# Side-chain replacements in a minibinder for the ferric uptake regulation protein

The target was the ferric uptake regulation protein from Cellvibrionaceae.

Target sequence: MSSTERSHDHTACIKSALHNADLVCRRAGARLTPLRRQVLELVWQSHKPLGAYALMEMLQANSDRKRVAPPTVYRALDFLIEQRLIHKVHSLNAYLGCSNPRSDHSDALFICTQCGFTEEVPSHSIQQAINLSASQQRFTVQQKVLEIVGICGECRGSKG

Starting minibinder: NINSPKFQYKLRQLPAFLGDKALMFLGHGVFAKKMGLSKKQVKEDLKATIEYFKEKFHEKFLQ

Backbone model:
């Protein structure tokens, strides 16, 4: 499934992601401004996580709007993370579109060290184990970051 | 109190914040050259971006 999705036509994925973002924001009473929507679209155009300044370059190259100051882009990214529409990839200090925003945060990410390909991986069992352990310790979980670094199937196979 | 858990948690966040700050300076430099930003624009952008990260750092430690 993952390798097929890597060669998938992203145009349909982008349209679906933008439609879902409209629904999610309406249900939350949040406003998906034109800038927030444009940033989300740009994040989805890439097959790899994008950094904030790469996004700023893309915004300036593809927009008639006046120059956007860096904090405005960072605040748009913060909004999109809050709405669970994108992930921050902490290992790369970059951002990736979230394919599964409605779930209870399968936040596990597999990151290829050779090509940068990053994939969301279901982590229900891991999430349950973390929550159970936290409950047994009477610990309030505020943040979970699950990033697994390795080599993707394509990069493994290319060495033959 | 240096032994308080809240203080120790805040200390552990500093390296991550400094890492983000370093990446901000490097990224902005490359961006500024590519976009042909004036010295005034660069100065204002960096000032505003530093204030954003200070606010974000402060919010993180208040939660």
């Amino acid at each position: 499934m993952s390798s097929t999705e890597r060669s998938h036509d992203h145009t349909a994925c982008i349209k679906s992601a933008l439609h879902n973002a409209d629904l999610v924001c309406r249900r939350a009473g949040a406003r998906l401004t034109p800038l927030r929507r444009q940033v989300l679209e740009l994040v989805w155009q890439s097959h790899k996580p994008l950094g904030a300044y790469a996004l700023m370059e893309m915004l300036q190259a593809n927009s008639d709007r006046k120059r956007v100051a860096p904090p405005t882009v960072y605040r748009a990214l913060d909004f999109l993370i809050e709405q669970r529409l994108i992930h921050k990839v902490h290992s790369l200090n970059a951002y990736l579109g979230c394919s599964n925003p409605r779930s209870d945060h399968s936040d596990a990410l597999f990151i290829c060290t050779q090509c940068g390909f990053t994939e969301e991986v279901p982590s229900h069992s891991i999430q349950q184990a973390i929550n159970l352990s936290a409950s047994q310790q009477r610990f309030t979980v505020q943040q979970k970051v699950l990033e697994i670094v390795g080599i993707c199937g394509e990069c493994r196979g290319s060495k033959g | 109190n240096i032994n308080s858990p809240k203080f120790q948690y805040k200390l552990r966040q500093l390296p991550a914040f400094l890492g983000d700050k370093a990446l901000m300076f490097l990224g902005h430099g490359v961006f500024a050259k590519k976009m042909g930003l004036s010295k005034k624009q660069v100065k204002e952008d960096l000032k505003a971006t530093i204030e954003y990260f200070k606010e974000k750092f402060h919010e993180k430690f208040l939660q």

None of these binders was made or assayed, so every structure and outcome described here is a prediction.

## The first helix and the loop after it

The first mutant, Leu23His, ranked about level with the starting binder, which remained the working design. On the binder's first helix, Leu23 had rested against the target's Asn93, whereas histidine only grazed Asn93 and the target's Tyr53. Loosening this contact at no clear cost suggested that it contributed little.

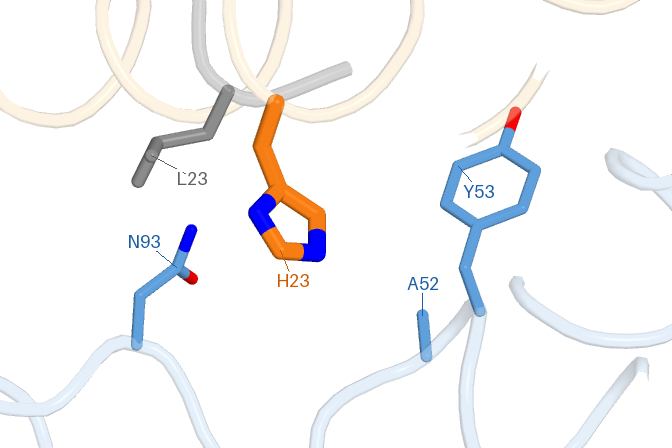
Leu23His beside target residues Ala52, Tyr53 and Asn93, with the old side chain in gray, the new one in orange and the target's residues in blue. Throughout, dashed lines are the polar contacts of just the one model drawn; the text follows the consensus of the predictions, so the two can differ.

Phe31Tyr, farther along the same helix, outperformed the start in silico and became the working design. Phenylalanine had lain against Tyr53, Met56, Glu57 and Gln60 on a target helix. Tyrosine kept the first three contacts, and the binder's Leu37 settled against the target's Arg67. An aromatic ring with a polar hydroxyl may suit this partly hydrophobic, partly polar patch, although no hydrogen bond appeared to account for the gain.

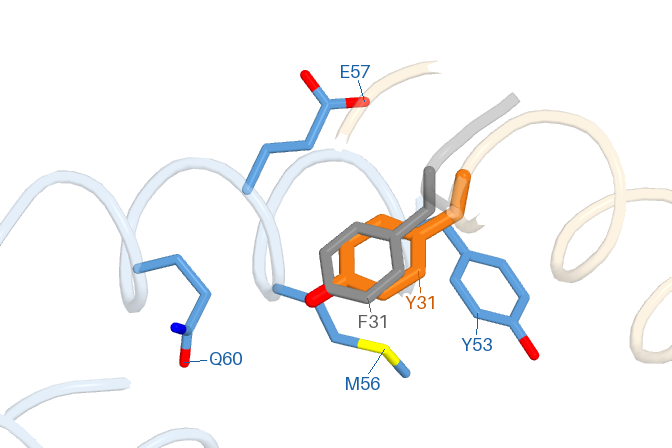
Phe31Tyr with the target's Tyr53, Met56, Glu57 and Gln60.

In the binder's loop, Leu37Val was computed to be unfavorable, so leucine stayed. The shorter valine scarcely reached the target's Arg67, and the whole binder shifted. Its Tyr31 gave up target residues Met56 and Glu57 to its Met35, while its Met24 replaced its His28 against the target's Tyr53. Leucine's reach may have helped hold the first helix in position.

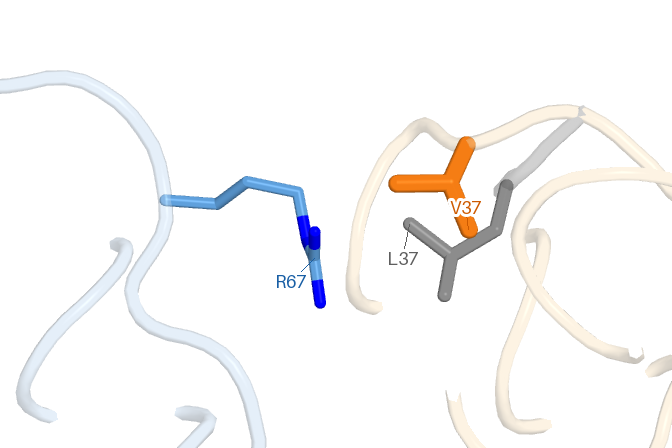
Leu37Val next to the target's Arg67.

Tyr31His ranked far worse than the working design and was dropped. Where tyrosine had pressed against the target's Tyr53, Met56 and Glu57, histidine only brushed the last two. A salt bridge between binder Glu55 and target Arg75 also disappeared. The smaller, more polar ring probably covered too little of the patch.

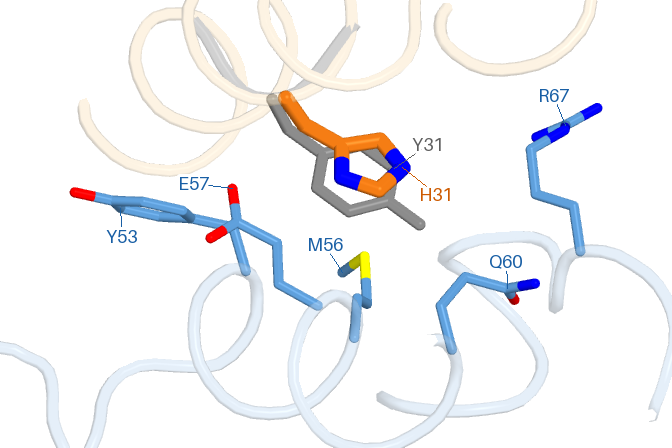
Tyr31His among target residues Tyr53, Met56, Glu57, Gln60 and Arg67.

## Charged and aromatic positions across both helices

With Glu55Phe on its second helix, the binder was far less likely to bind, by the model, and glutamate was retained. Its negative charge had paired with the target's Arg75, while phenylalanine found no lasting partner. The replacement apparently traded a useful salt bridge for a hydrophobic ring with nothing on the target to cover.

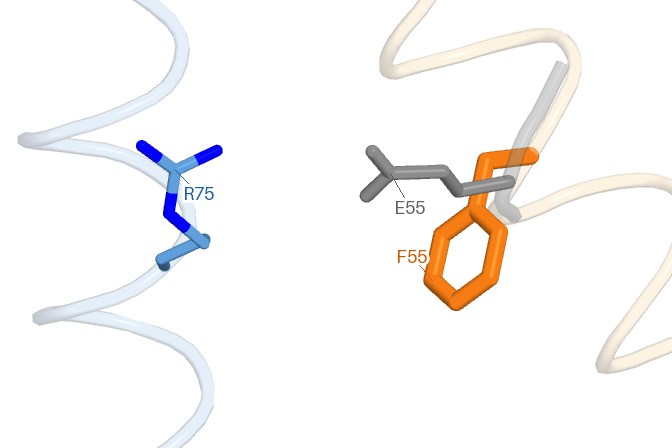
Glu55Phe and the target's Arg75.

Tyr31Trp underperformed by a wide margin in silico and was set aside. Tryptophan still met the target's Tyr53, Met56 and Glu57, and reached Pro70 too. Binder His28 gained a hydrogen bond to target Tyr53 and binder Thr49 met Pro70, but the loop's Leu37 lost Arg67. The added contacts did not explain the result; perhaps the larger ring fitted only at some cost to its surroundings.

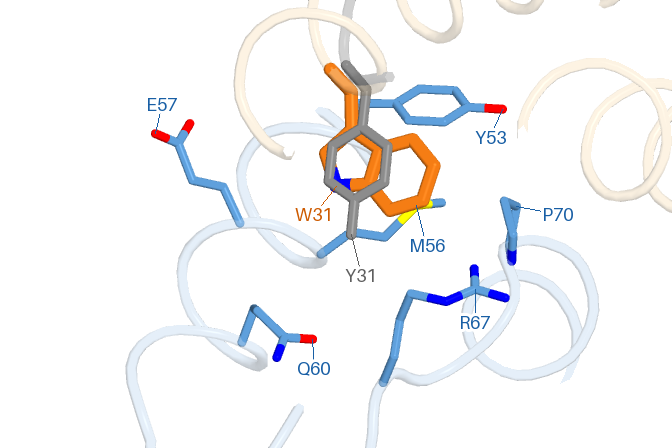
Tyr31Trp with target residues Tyr53, Met56, Glu57, Gln60, Arg67 and Pro70.

On the second helix, Asp45Glu ranked worse, leaving aspartate in place. Both acids formed a salt bridge with the target's Arg67 and leaned on Pro70. In the mutant, the binder's His28 and Tyr31 gained hydrogen bonds to target Tyr53 and Arg67 respectively, but its Glu55 lost the bridge to Arg75. Making room for one extra methylene may have disturbed that charge pair farther along the helix.

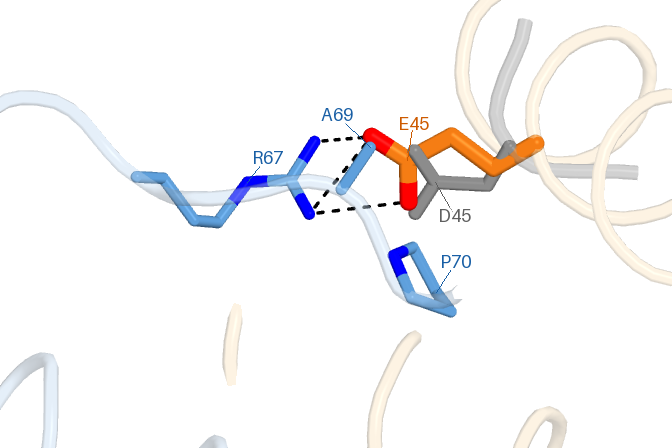
Asp45Glu near the target's Arg67, Ala69 and Pro70.

Ala48Ser made no clear difference to the ranking and was not adopted. Alanine and serine both sat against the target's Pro71, so this spot seemed to accept either small side chain without rewarding a hydroxyl.

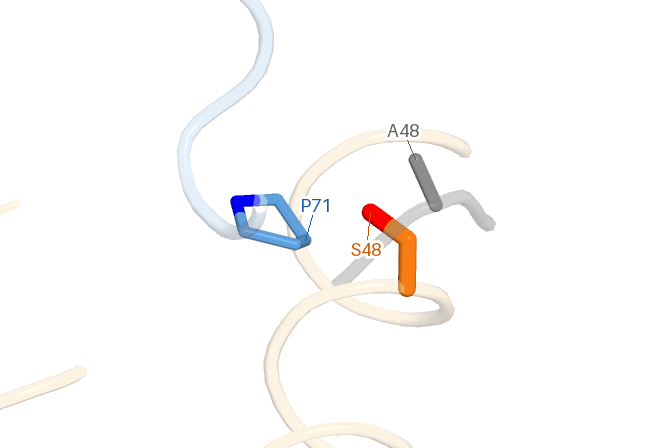
Ala48Ser beside the target's Pro71.

Tyr31Leu was computed to be strongly unfavorable, and tyrosine stayed. Leucine touched the same target residues, Tyr53, Met56 and Glu57, so the contacts alone offered no explanation. Together with the phenylalanine, histidine and tryptophan variants, it suggested a preference for a flat, six-membered ring, ideally carrying a hydroxyl.

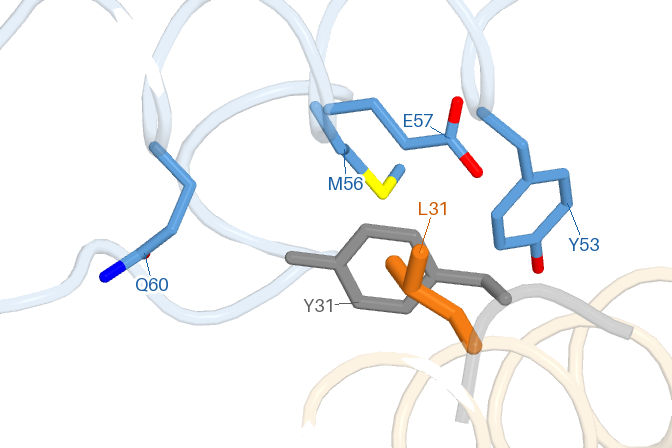
Tyr31Leu with the target's Tyr53, Met56, Glu57 and Gln60.

## In and around the face opposite Pro70 and Pro71

Thr49Met made the binder more likely to bind, by the model, and joined Tyr31 in the working design. From the second helix, threonine had only skimmed the target's Pro70 and Pro71. Methionine packed against both, and the binder's Met24 now did so too. A long, flexible, nonpolar side chain plausibly covered the proline rings better than a short polar one.

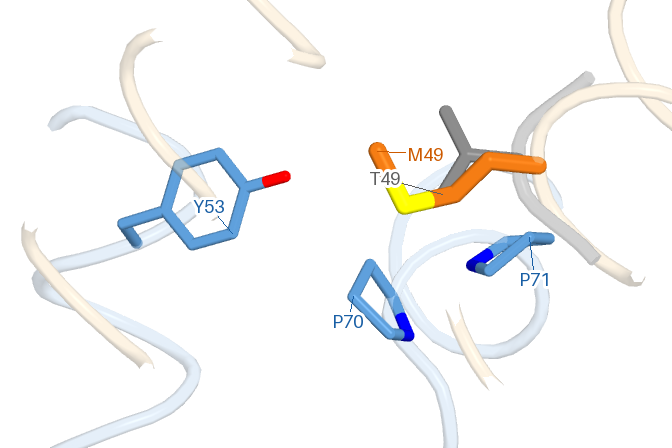
Thr49Met with target residues Tyr53, Pro70 and Pro71.

Leu46Ile was computed to be roughly neutral against this new working design and was not carried forward. Neither side chain made a lasting contact with the target. The binder's Met24 lost touch with both target prolines, which hinted that those particular contacts were dispensable.

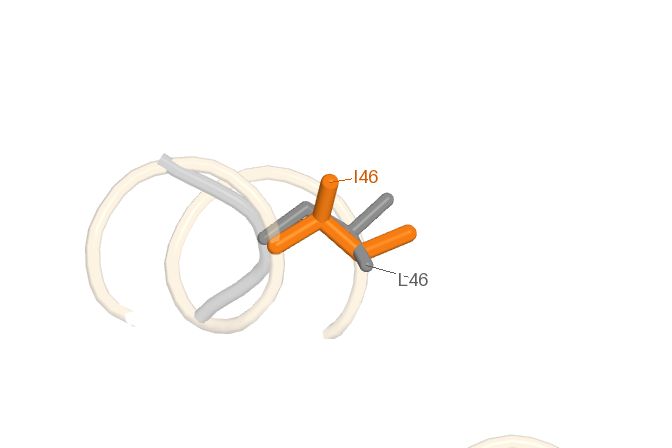
Leu46Ile on the binder, with no target residue near enough to be drawn.

Met24Ile, on the first helix, ranked far worse and was discarded. Isoleucine preserved the backbone hydrogen bond to the target's Tyr53 and the contact with Tyr74, but missed Pro70 and Pro71, and binder His28 also left Pro70. Since the previous mutant had shed Met24's proline contacts harmlessly, their loss was an incomplete explanation. Isoleucine branches next to the backbone and may have fitted this helical site less comfortably than methionine.

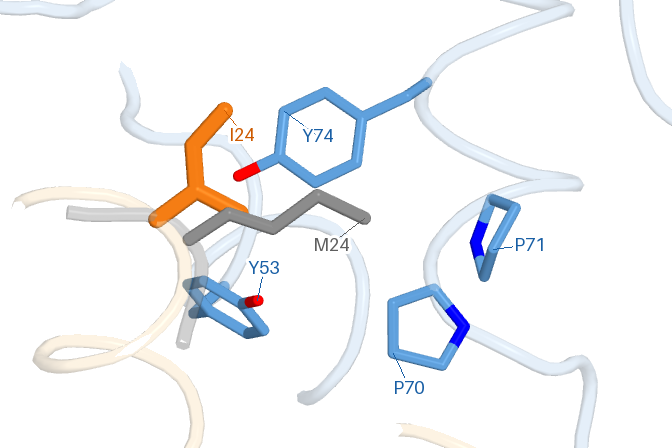
Met24Ile among the target's Tyr53, Pro70, Pro71 and Tyr74.

The neighboring replacement, Leu23Ala, performed about as well as the working design in silico, and leucine was left in place. By now Leu23 made only glancing contact with the target's Asn93, as did alanine. As with histidine earlier, the identity of this side chain seemed to matter little.

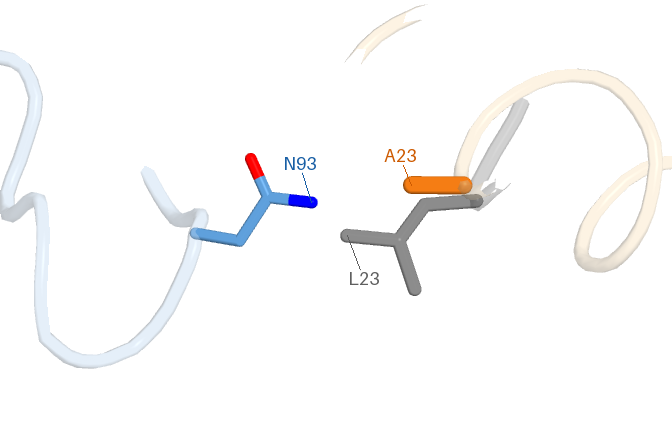
Leu23Ala beside the target's Asn93.

Asp45Leu greatly underperformed in silico and was not kept. Leucine still lay against the target's Pro70 but could not form a salt bridge with Arg67. The binder's Gln41 also lost Arg67, and its Met24 left the prolines. New contacts from binder Asp20 to target Lys88 and from binder Tyr31 to Pro70 did not compensate. Read alongside Asp45Glu, this suggested that both the charge and the short length of aspartate mattered.

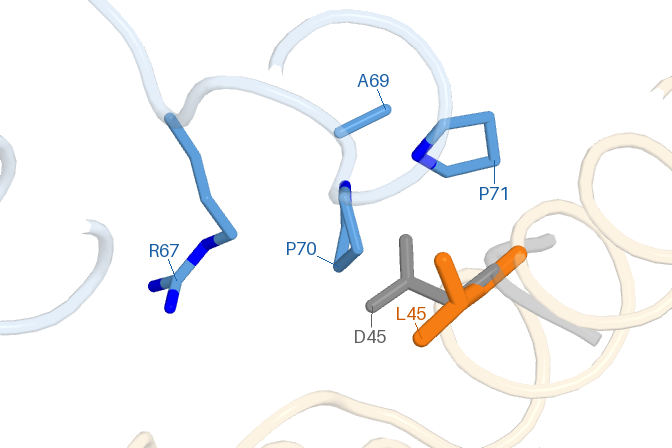
Asp45Leu with target residues Arg67, Ala69, Pro70 and Pro71.

## The C-terminal part of the second helix

The binder replacement Phe53Ala was computed to be favorable and entered the working design. Phenylalanine had touched the target's Tyr74 in the starting complex, but by this stage it had no consistent target contact, and alanine made none either. Elsewhere, binder Asp20 gained a salt bridge to target Lys88, while the binder's Met24 lost both prolines and its His28 lost Pro70. Removing a bulky ring may have let the binder settle differently, but the contacts did not establish a cause.

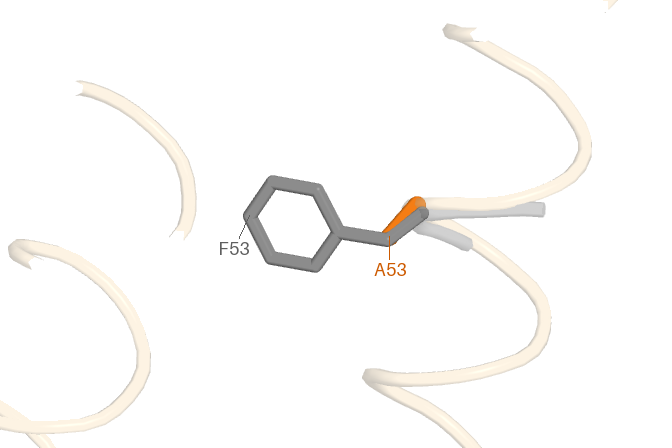
Phe53Ala on the binder, with no target residue within drawing range.

Lys56Ser left the ranking essentially unchanged, so the working design kept its lysine. That lysine had formed a salt bridge with the target's Asp78, whereas serine had no regular partner. The pair may have been worth little, as often happens when water competes for both charges.

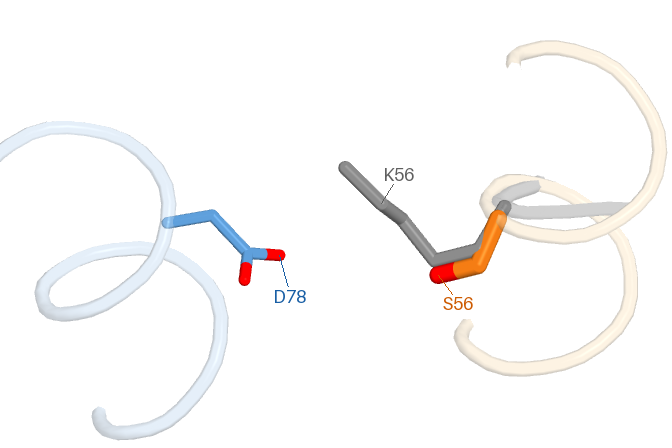
Lys56Ser and the target's Asp78.

## The whole interface

The best design overall was Phe31Tyr + Thr49Met + Phe53Ala. It ranked far better than the start, and its interface was predicted with confidence.

Final sequence: NINSPKFQYKLRQLPAFLGDKALMFLGHGVYAKKMGLSKKQVKEDLKAMIEYAKEKFHEKFLQ

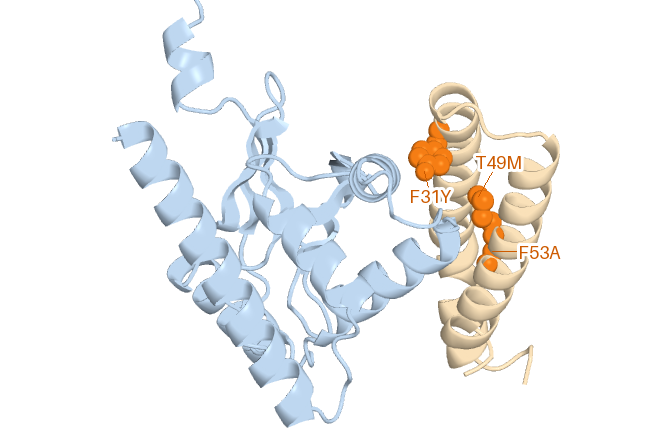
The final complex, with the target in pale blue, the binder in pale orange and the side chains of Phe31Tyr + Thr49Met + Phe53Ala as orange spheres.

Against the target's Tyr53, Met56 and Glu57, the predictions favored tyrosine at binder position 31. They favored methionine at 49 to cover target Pro70 and Pro71, methionine at 24 beside target Tyr53 and Tyr74, and leucine at 37 to reach target Arg67. Among the binder's charges, they favored a short acid at 45 for Arg67 and glutamate at 55 for Arg75. The binder's Tyr52 and Lys34 also sat in the interface but were never varied, so their importance remained untested.

Binder positions 23, 46, 48 and 56 tolerated the replacements tried, and position 53 did better with alanine than with phenylalanine. The choices to avoid, by the model, were histidine, tryptophan or leucine at 31, side chains branching next to the backbone at 24 and 37, a longer acid at 45, and hydrophobic replacements for the acids facing the target's Arg67 and Arg75.